User: The target is the sulfurtransferase complex subunit TusB from Paraglaciecola.

Target sequence: MILHKLSASPFTSTSLIDCLKRAVTTDKILLTQDAIYTCQLKNAEDLLAPFAPIYCINDDLIARGIKLNQQLYQAVDYAHFVELSLTCKQVISW

Starting nanobody, numbered sequentially along the chain: QVKLEESGGGSVQTGGSLRLTCAASGRTSGIYVMGWFRQAPGKEREFVSGILLSGGITGYADSVKGRFTISRDNAKNTVDLQMNSLKPEDTAIYYCAARDSSSSEPGEVDELYWGQGTQVTVSS

The two are predicted to dock like this:
């Protein structure tokens, strides 16, 4: 299992697009820090749907006042991230 | 290159305690998470505990919560696992692991390093 970890804003970086060109649908996508603003982009939903569920760090959502109202995204805490970062066969940072 | 060395393993009776230490050496500046796995005879290796080196956030497997505590010493580049209230089912080889991003550009794989393992045996 490959984990794709994104931290840059979709408004200032092409990291999301670059990640999706490389990812396969069995990979996991994790949005952290400013990358969670992707959750507010209606036009990103179709691009992300094949990779669902899309993981979002809960602490980063709370800090930015973002509520998830779509089944596409799943909130995870940092303790789960600790486990994922060690248990995934590969981790790729964008 | 990162090298991980475990110490502190041994034999104890049920209810006893052991403290494992993992020391990281080499190019350690990019390590962002360290942790412990264990493998009992005839079973697959399983996650035990981990810690983010920035901020110190910890994670635990359900089977060890409340009994095991992971901690770090950034000055020594060590991570300790304090194991209390040990049970025979905790018997396993315990492996240190670390994930490192120091050589990564965006889109490159973060390296995973393993120690050689240390035996923990808990007798009834």
């Amino acid at each position: 299992m490959i984990l794709h970890k994104l931290s840059a804003s979709p408004f200032t970086s092409t990291s999301l697009i670059d990640c999706l060109k490389r990812a396969v649908t069995t990979d996991k996508i994790l949005l952290t820090q400013d990358a969670i603003y992707t959750c507010q982009l209606k036009n990103a939903e179709d691009l992300l749907a094949p990779f669902a569920p899309i993981y979002c760090i809960n602490d980063d959502l709370i800090a930015r006042g973002i509520k998830l109202n779509q089944q596409l995204y799943q909130a995870v805490d940092y303790a789960h991230f600790v486990e994922l970062s060690l248990t995934c066969k590969q981790v790729i940072s964008w | 290159q990162v090298k991980l060395e475990e110490s502190g393993g041994g034999s104890v009776q049920t209810g006893g305690s052991l403290r494992l230490t993992c020391a990281a050496s080499g190019r350690t500046s990019g390590i962002y998470v360290m942790g412990w796995f264990r493998q009992a005879p005839g079973k697959e290796r399983e996650f035990v505990s981990g810690i983010l080196l920035s901020g110190g956030i910890t994670g635990y497997a359900d089977s060890v919560k409340g009994r095991f505590t992971i901690s770090r010493d950034n000055a020594k580049n060590t991570v300790d696992l304090q194991m209390n209230s040990l049970k025979p089912e905790d018997t396993a080889i315990y492996y240190c692991a670390a994930r490192d991003s120091s050589s990564s550009e965006p889109g490159e794989v973060d390296e995973l390093y393993w120690g050689q393992g240390t035996q923990v045996t808990v007798s009834s």

Expert: All structures and effects described here are computed, with each predicted complex judged at its binding interface rather than measured.

User: What does G35K/I57F do to the nanobody?

Expert: The modelled interface deteriorates sharply, and no reliable pose emerges. In the starting design, our reference, Gly35 in CDR1 grazes target Leu86, while Ile57 in CDR2 rests against target Tyr78. A long, charged lysine may not fit beside that leucine, though the phenylalanine could also be responsible.

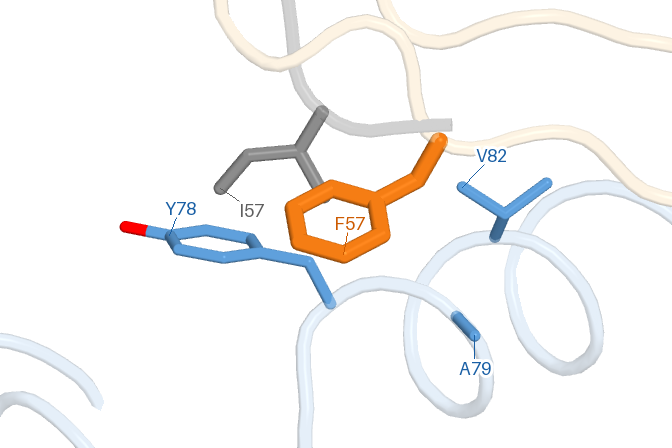
I57F is shown near target Tyr78, Ala79 and Val82, with the old side chain gray, the new one orange and target residues blue. Each close-up shows one of several predicted models, with close polar atoms joined by dashes; the text follows the consensus of the predictions, so the two can differ.

User: What about D110Y in CDR3?

Expert: The modelled interface deteriorates. Like the aspartate, Tyr110 pairs backbones with target Val91, packs against it and hydrogen-bonds to target Ser93. It adds packing on Ser93, and the binder's Tyr32 and Arg99 gain contacts too, so the contacts leave the decline unexplained.

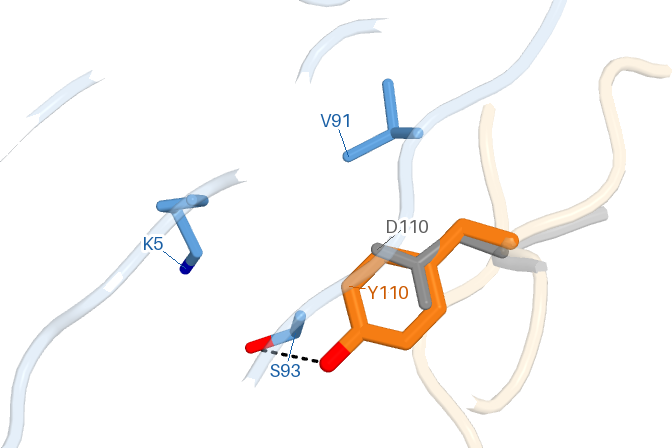
D110Y is shown with target Lys5, Val91 and Ser93.

User: And the charge reversal E108K?

Expert: The modelled interface improves, making this mutant the reference. Glu108 in CDR3 only skims the target strand from Val91 to Ser93, whereas Lys108 forms a backbone hydrogen bond with Ser93. The binder's Asp110 also gains a salt bridge to target Lys5. Since the lysine bonds through its backbone, the benefit may come from how the loop settles.

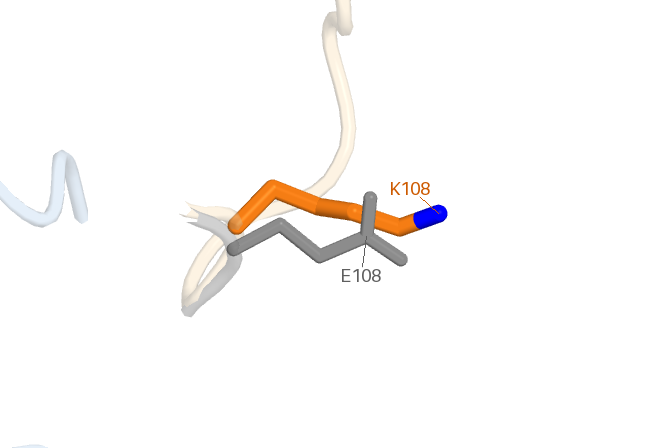
E108K is shown with no target residue close enough to be drawn.

User: How does P106L/D110W fare?

Expert: The modelled interface deteriorates badly, leaving no trustworthy pose. In the reference, Pro106 packs against target Trp94 and Asp110 pairs with target Lys5. The mutant trades a rigid proline for a more flexible residue and a small acid for a bulky ring, and either could unsettle CDR3.

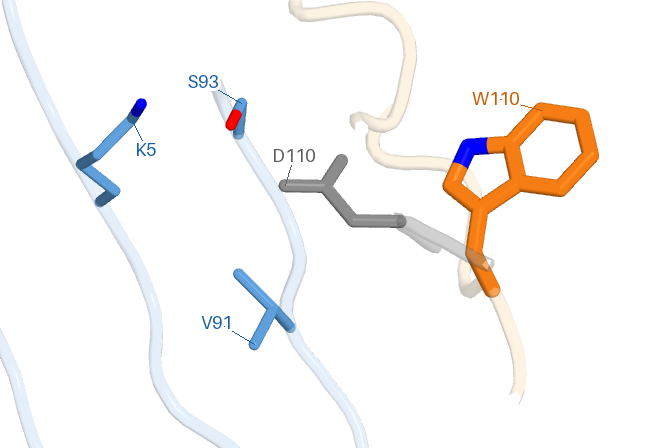
D110W is shown with target Lys5, Val91 and Ser93.

User: What happens with G50S/D110Q?

Expert: There is a large deterioration, and the complex cannot be modelled confidently. Glutamine lacks the charge that Asp110 offers target Lys5. Serine adds a polar side chain where Gly50 in CDR2 lies near the hydrophobic target residues Val82 and Leu86. Their effects cannot be separated.

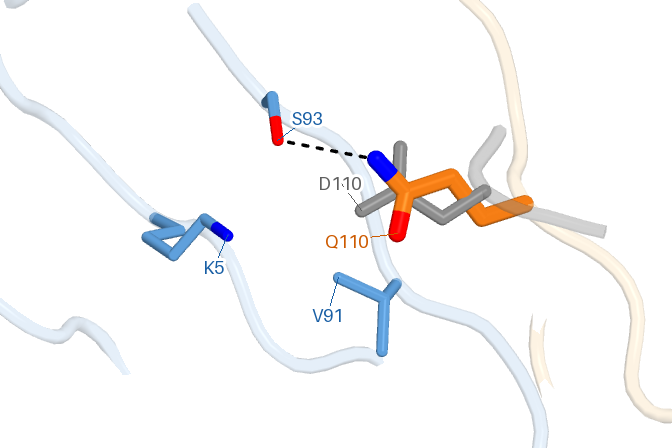
D110Q is shown beside target Lys5, Val91 and Ser93.

User: And S101L/V109T?

Expert: The modelled interface is essentially unchanged, so the reference stays. CDR3 position 101 only brushes target Ser93 as either serine or leucine. Thr109, similar in shape to valine, remains in light contact with target Val91 and Ile92 and now grazes Gln90.

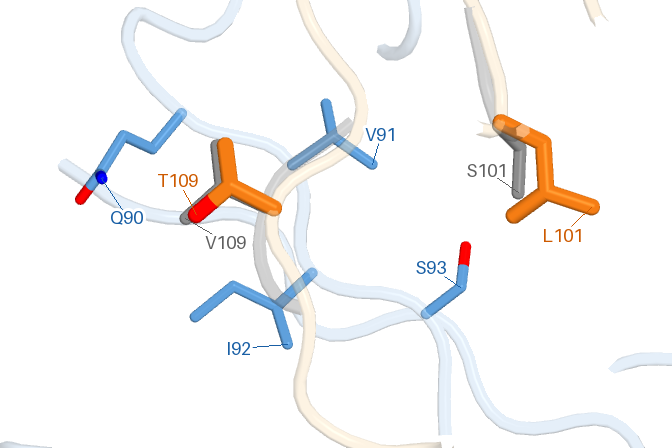
V109T and S101L are shown with target Gln90, Val91, Ile92 and Ser93.

User: What does D110Y do now that Lys108 is present?

Expert: The modelled interface deteriorates steeply. Tyr110 keeps the backbone bond and packing with target Val91, but loses the aspartate's salt bridge to target Lys5 and its hydrogen bond to Ser93. New packing by the binder's Phe47 and Val109 apparently fails to compensate.

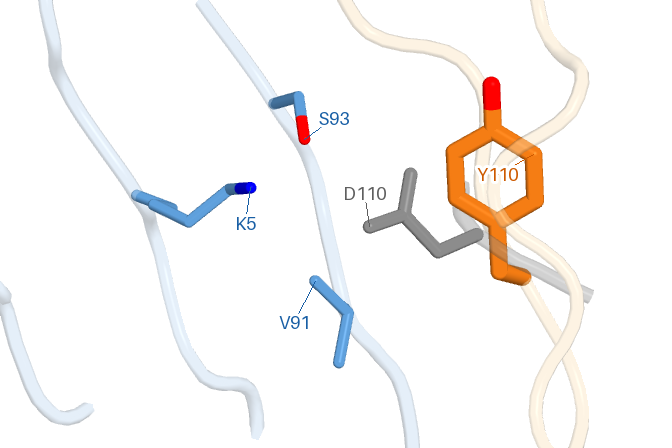
D110Y is shown next to target Lys5, Val91 and Ser93.

User: What about the combination S101L/G107P/D110Y?

Expert: The modelled interface improves, and this becomes the reference. Gly107's backbone bonds to target Arg22 and Ser93 give way to Pro107 packing against target Ile92 and Trp94, while Pro106 leaves Trp94. The binder's Tyr32 gains a hydrogen bond to target Ser85, and Arg99 one to the backbone of target Lys89.

Tyr110 gives up the same bonds as in the previous mutant, so the other mutations make the difference. Leu101 has no stable contact, which suggests the proline, stiffening the loop over a hydrophobic patch, but it is not tested alone.

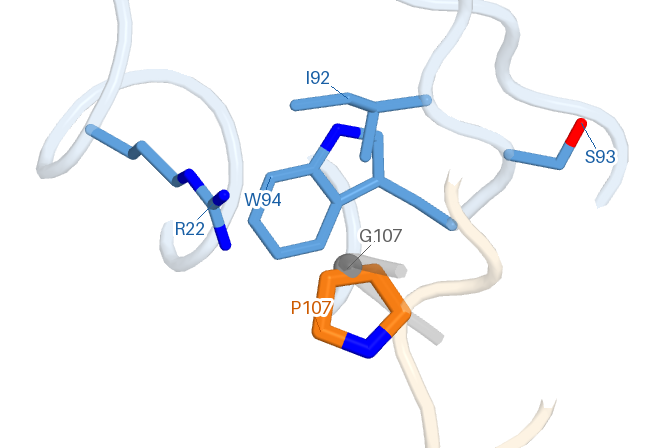
G107P is shown with target Arg22, Ile92, Ser93 and Trp94.

User: How does I51V/L52I/G59L in CDR2 turn out?

Expert: The modelled interface deteriorates greatly. Position 51 still just grazes target Val82, while Ile52 packs on target Tyr78 and Val82 where leucine covers Phe81 and Val82. Leu59 packs on target Ala79, Val82 and Glu83, which glycine hardly reaches, but the binder's framework Phe47 loses Glu83 and Thr87. The added bulk may push the framework off this helix.

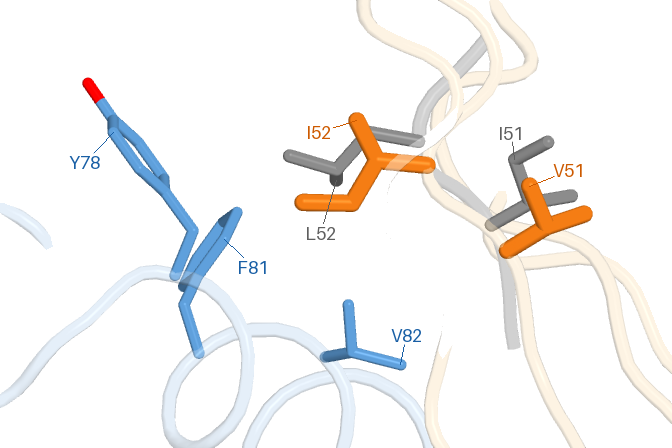
L52I and I51V are shown with target Tyr78, Phe81 and Val82.

User: And G35Y/Y110Q?

Expert: A severe deterioration follows, with no dependable pose. Glutamine replaces the aromatic residue lying against target Val91, and a large ring replaces Gly35 beside target Leu86. Both substitutions at 35 accompany a lost pose, hinting at limited room, but so do both appearances of Gln110.

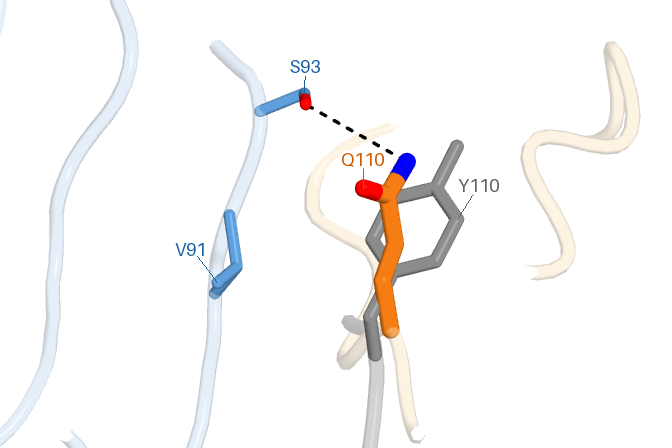
Y110Q is shown with target Val91 and Ser93.

User: What does V109T do by itself?

Expert: The modelled interface deteriorates. Threonine swaps a methyl group for a hydroxyl yet packs on target Gln90 just as valine does, so the contacts offer no clear reason.

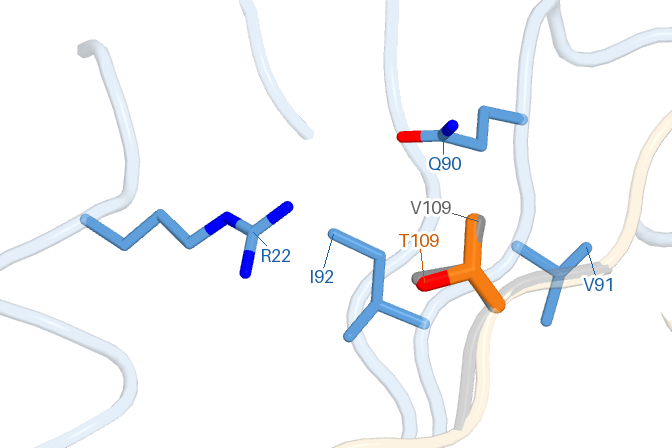
V109T is shown with target Arg22, Gln90, Val91 and Ile92.

User: What about Y32L/T58S?

Expert: The modelled interface holds about level, and the reference stays. Leu32 in CDR1 loses the tyrosine's hydrogen bond to target Ser85 and its packing on Ser85 and Phe81, merely brushing the latter. CDR2 position 58 remains marginal, near target Ala79. The binder's Val109 and Leu112 also lose packing, so these contacts seem dispensable here.

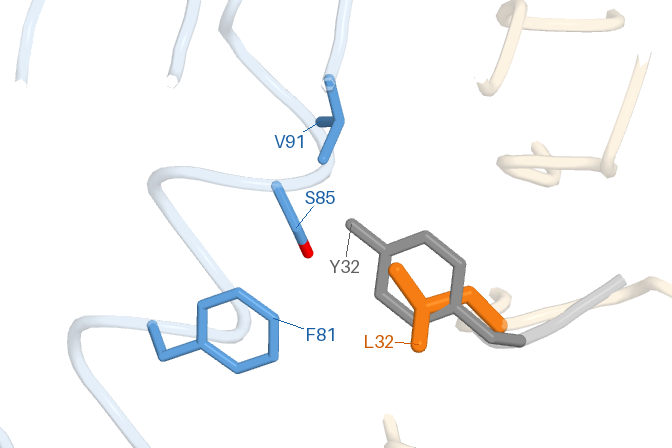
Y32L is shown with target Phe81, Ser85 and Val91.

User: What if P107G/K108E restores those starting residues?

Expert: The modelled interface deteriorates markedly. Gly107 recovers its backbone bonds to target Arg22 and Ser93, but the proline's packing on target Ile92 and Trp94 disappears, as does the backbone bond from 108 to Ser93. With Leu101 and Tyr110 still present, this shows that Pro107 and Lys108 matter as a pair, without dividing the credit.

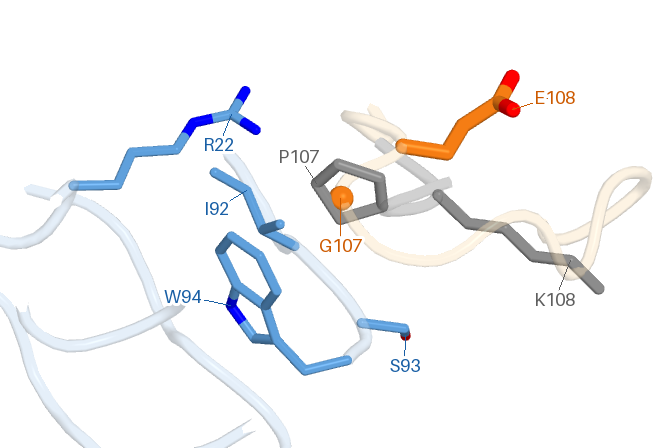
P107G and K108E are shown with target Arg22, Ile92, Ser93 and Trp94.

User: And I57M/V109T?

Expert: This time the modelled interface improves, giving a new reference. Met57 packs on target Tyr78 as isoleucine does, the binder's Leu52 now reaches that ring too, and Thr109 adds target Ile92 to its contact with Gln90. Because V109T alone harms the same reference, I57M accounts for the turnaround. Flexible, unbranched methionine may let CDR2 fit better around the tyrosine.

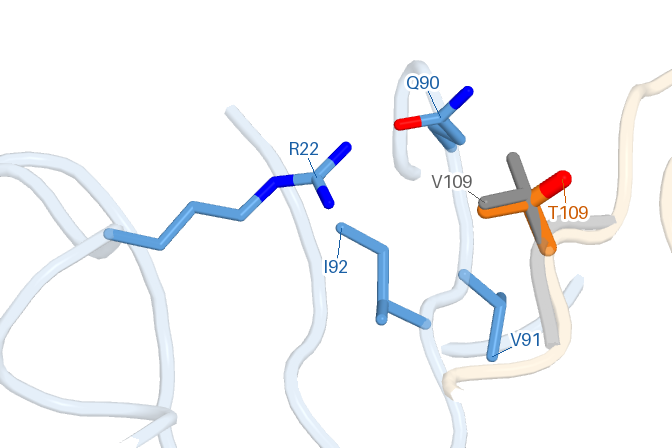
V109T is shown near target Arg22, Gln90, Val91 and Ile92.

User: How does K108E/T109V/Y110E fare?

Expert: The modelled interface deteriorates. Glu108 keeps the backbone bond to target Ser93, and Glu110 adds a salt bridge to target Lys5 and a hydrogen bond to Ser93. However, Val109 loses target Gln90, Pro107 loses Ile92, and the binder's Tyr32 and Arg99 lose their bonds to target Ser85 and Lys89, respectively. The loop seems to shift at a cost that its new contacts do not repay.

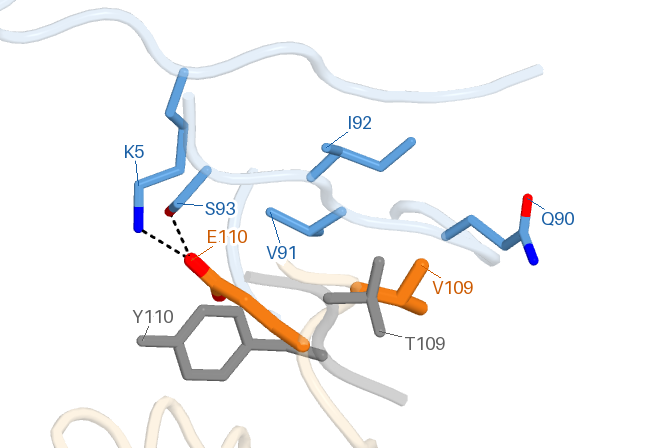
Y110E and T109V are shown with target Lys5, Gln90, Val91, Ile92 and Ser93.

User: What about L52F/R99Y/E111V?

Expert: The modelled interface deteriorates drastically, with no credible pose. In the reference, Arg99 in CDR3 hydrogen-bonds to the backbone of target Ser85, Cys88 and Lys89, a network tyrosine is unlikely to reproduce. Valine cannot replace Glu111's hydrogen bond to target Gln90, and phenylalanine may crowd Leu52's place against target Tyr78, Phe81 and Val82. Any of these could contribute.

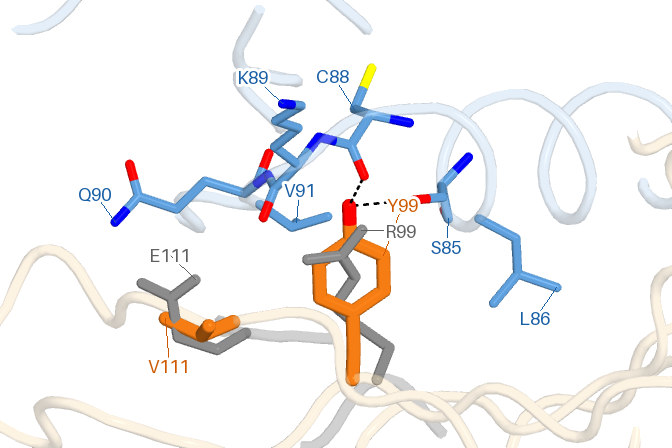
R99Y and E111V are shown with target Ser85, Leu86, Cys88, Lys89, Gln90 and Val91.

User: And Y32I/V33N/E111S?

Expert: The modelled interface deteriorates. Ile32 loses the tyrosine's contacts with target Ser85 and Val91. Asn33 keeps valine's packing on target Leu86 and bonds to Ser85, while the short Ser111 no longer bonds to target Gln90. Since Tyr32 is replaceable in an earlier mutant, the lost Gln90 bond or a polar group beside Leu86 may matter more.

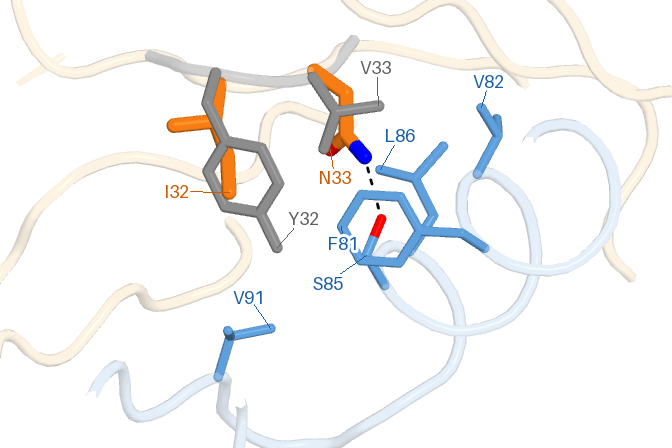
V33N and Y32I are shown with target Phe81, Val82, Ser85, Leu86 and Val91.

User: Which design comes out best overall?

Expert: The reference carrying I57M/S101L/G107P/E108K/V109T/D110Y has a confidently predicted interface that is greatly improved over the start.

Final sequence: QVKLEESGGGSVQTGGSLRLTCAASGRTSGIYVMGWFRQAPGKEREFVSGILLSGGMTGYADSVKGRFTISRDNAKNTVDLQMNSLKPEDTAIYYCAARDLSSSEPPKTYELYWGQGTQVTVSS

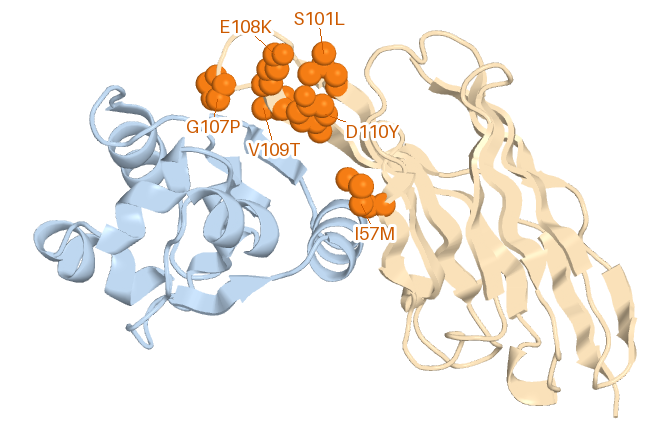
The whole final complex is shown with the target pale blue, the binder pale orange and side chains that differ from the start as orange spheres.

User: What does this target want from a binder?

Expert: The predictions favor hydrophobic cover for the target helix from Tyr78 to Thr87: the binder's Met57 and Leu52 around Tyr78, Phe81 and Val82, and Val33, Phe37, Phe47 and Leu112 around Leu86. Where that helix ends, the best design uses Arg99 to bond to the target backbone.

Along the target's Gln90 to Trp94, they favor a CDR3 with rigid Pro107 against Ile92 and Trp94, Lys108 and Tyr110 pairing backbones with Ser93 and Val91, and polar Glu111 reaching Gln90. Tyr110 and Thr109 depend on context, since each does harm alone, and a salt bridge to target Lys5 is optional.

They argue against undoing Pro107 and Lys108 together. Enlarging the binder's Gly35, Gly50 or Gly59, or replacing Arg99, also looks risky, although that evidence comes only from combined mutations.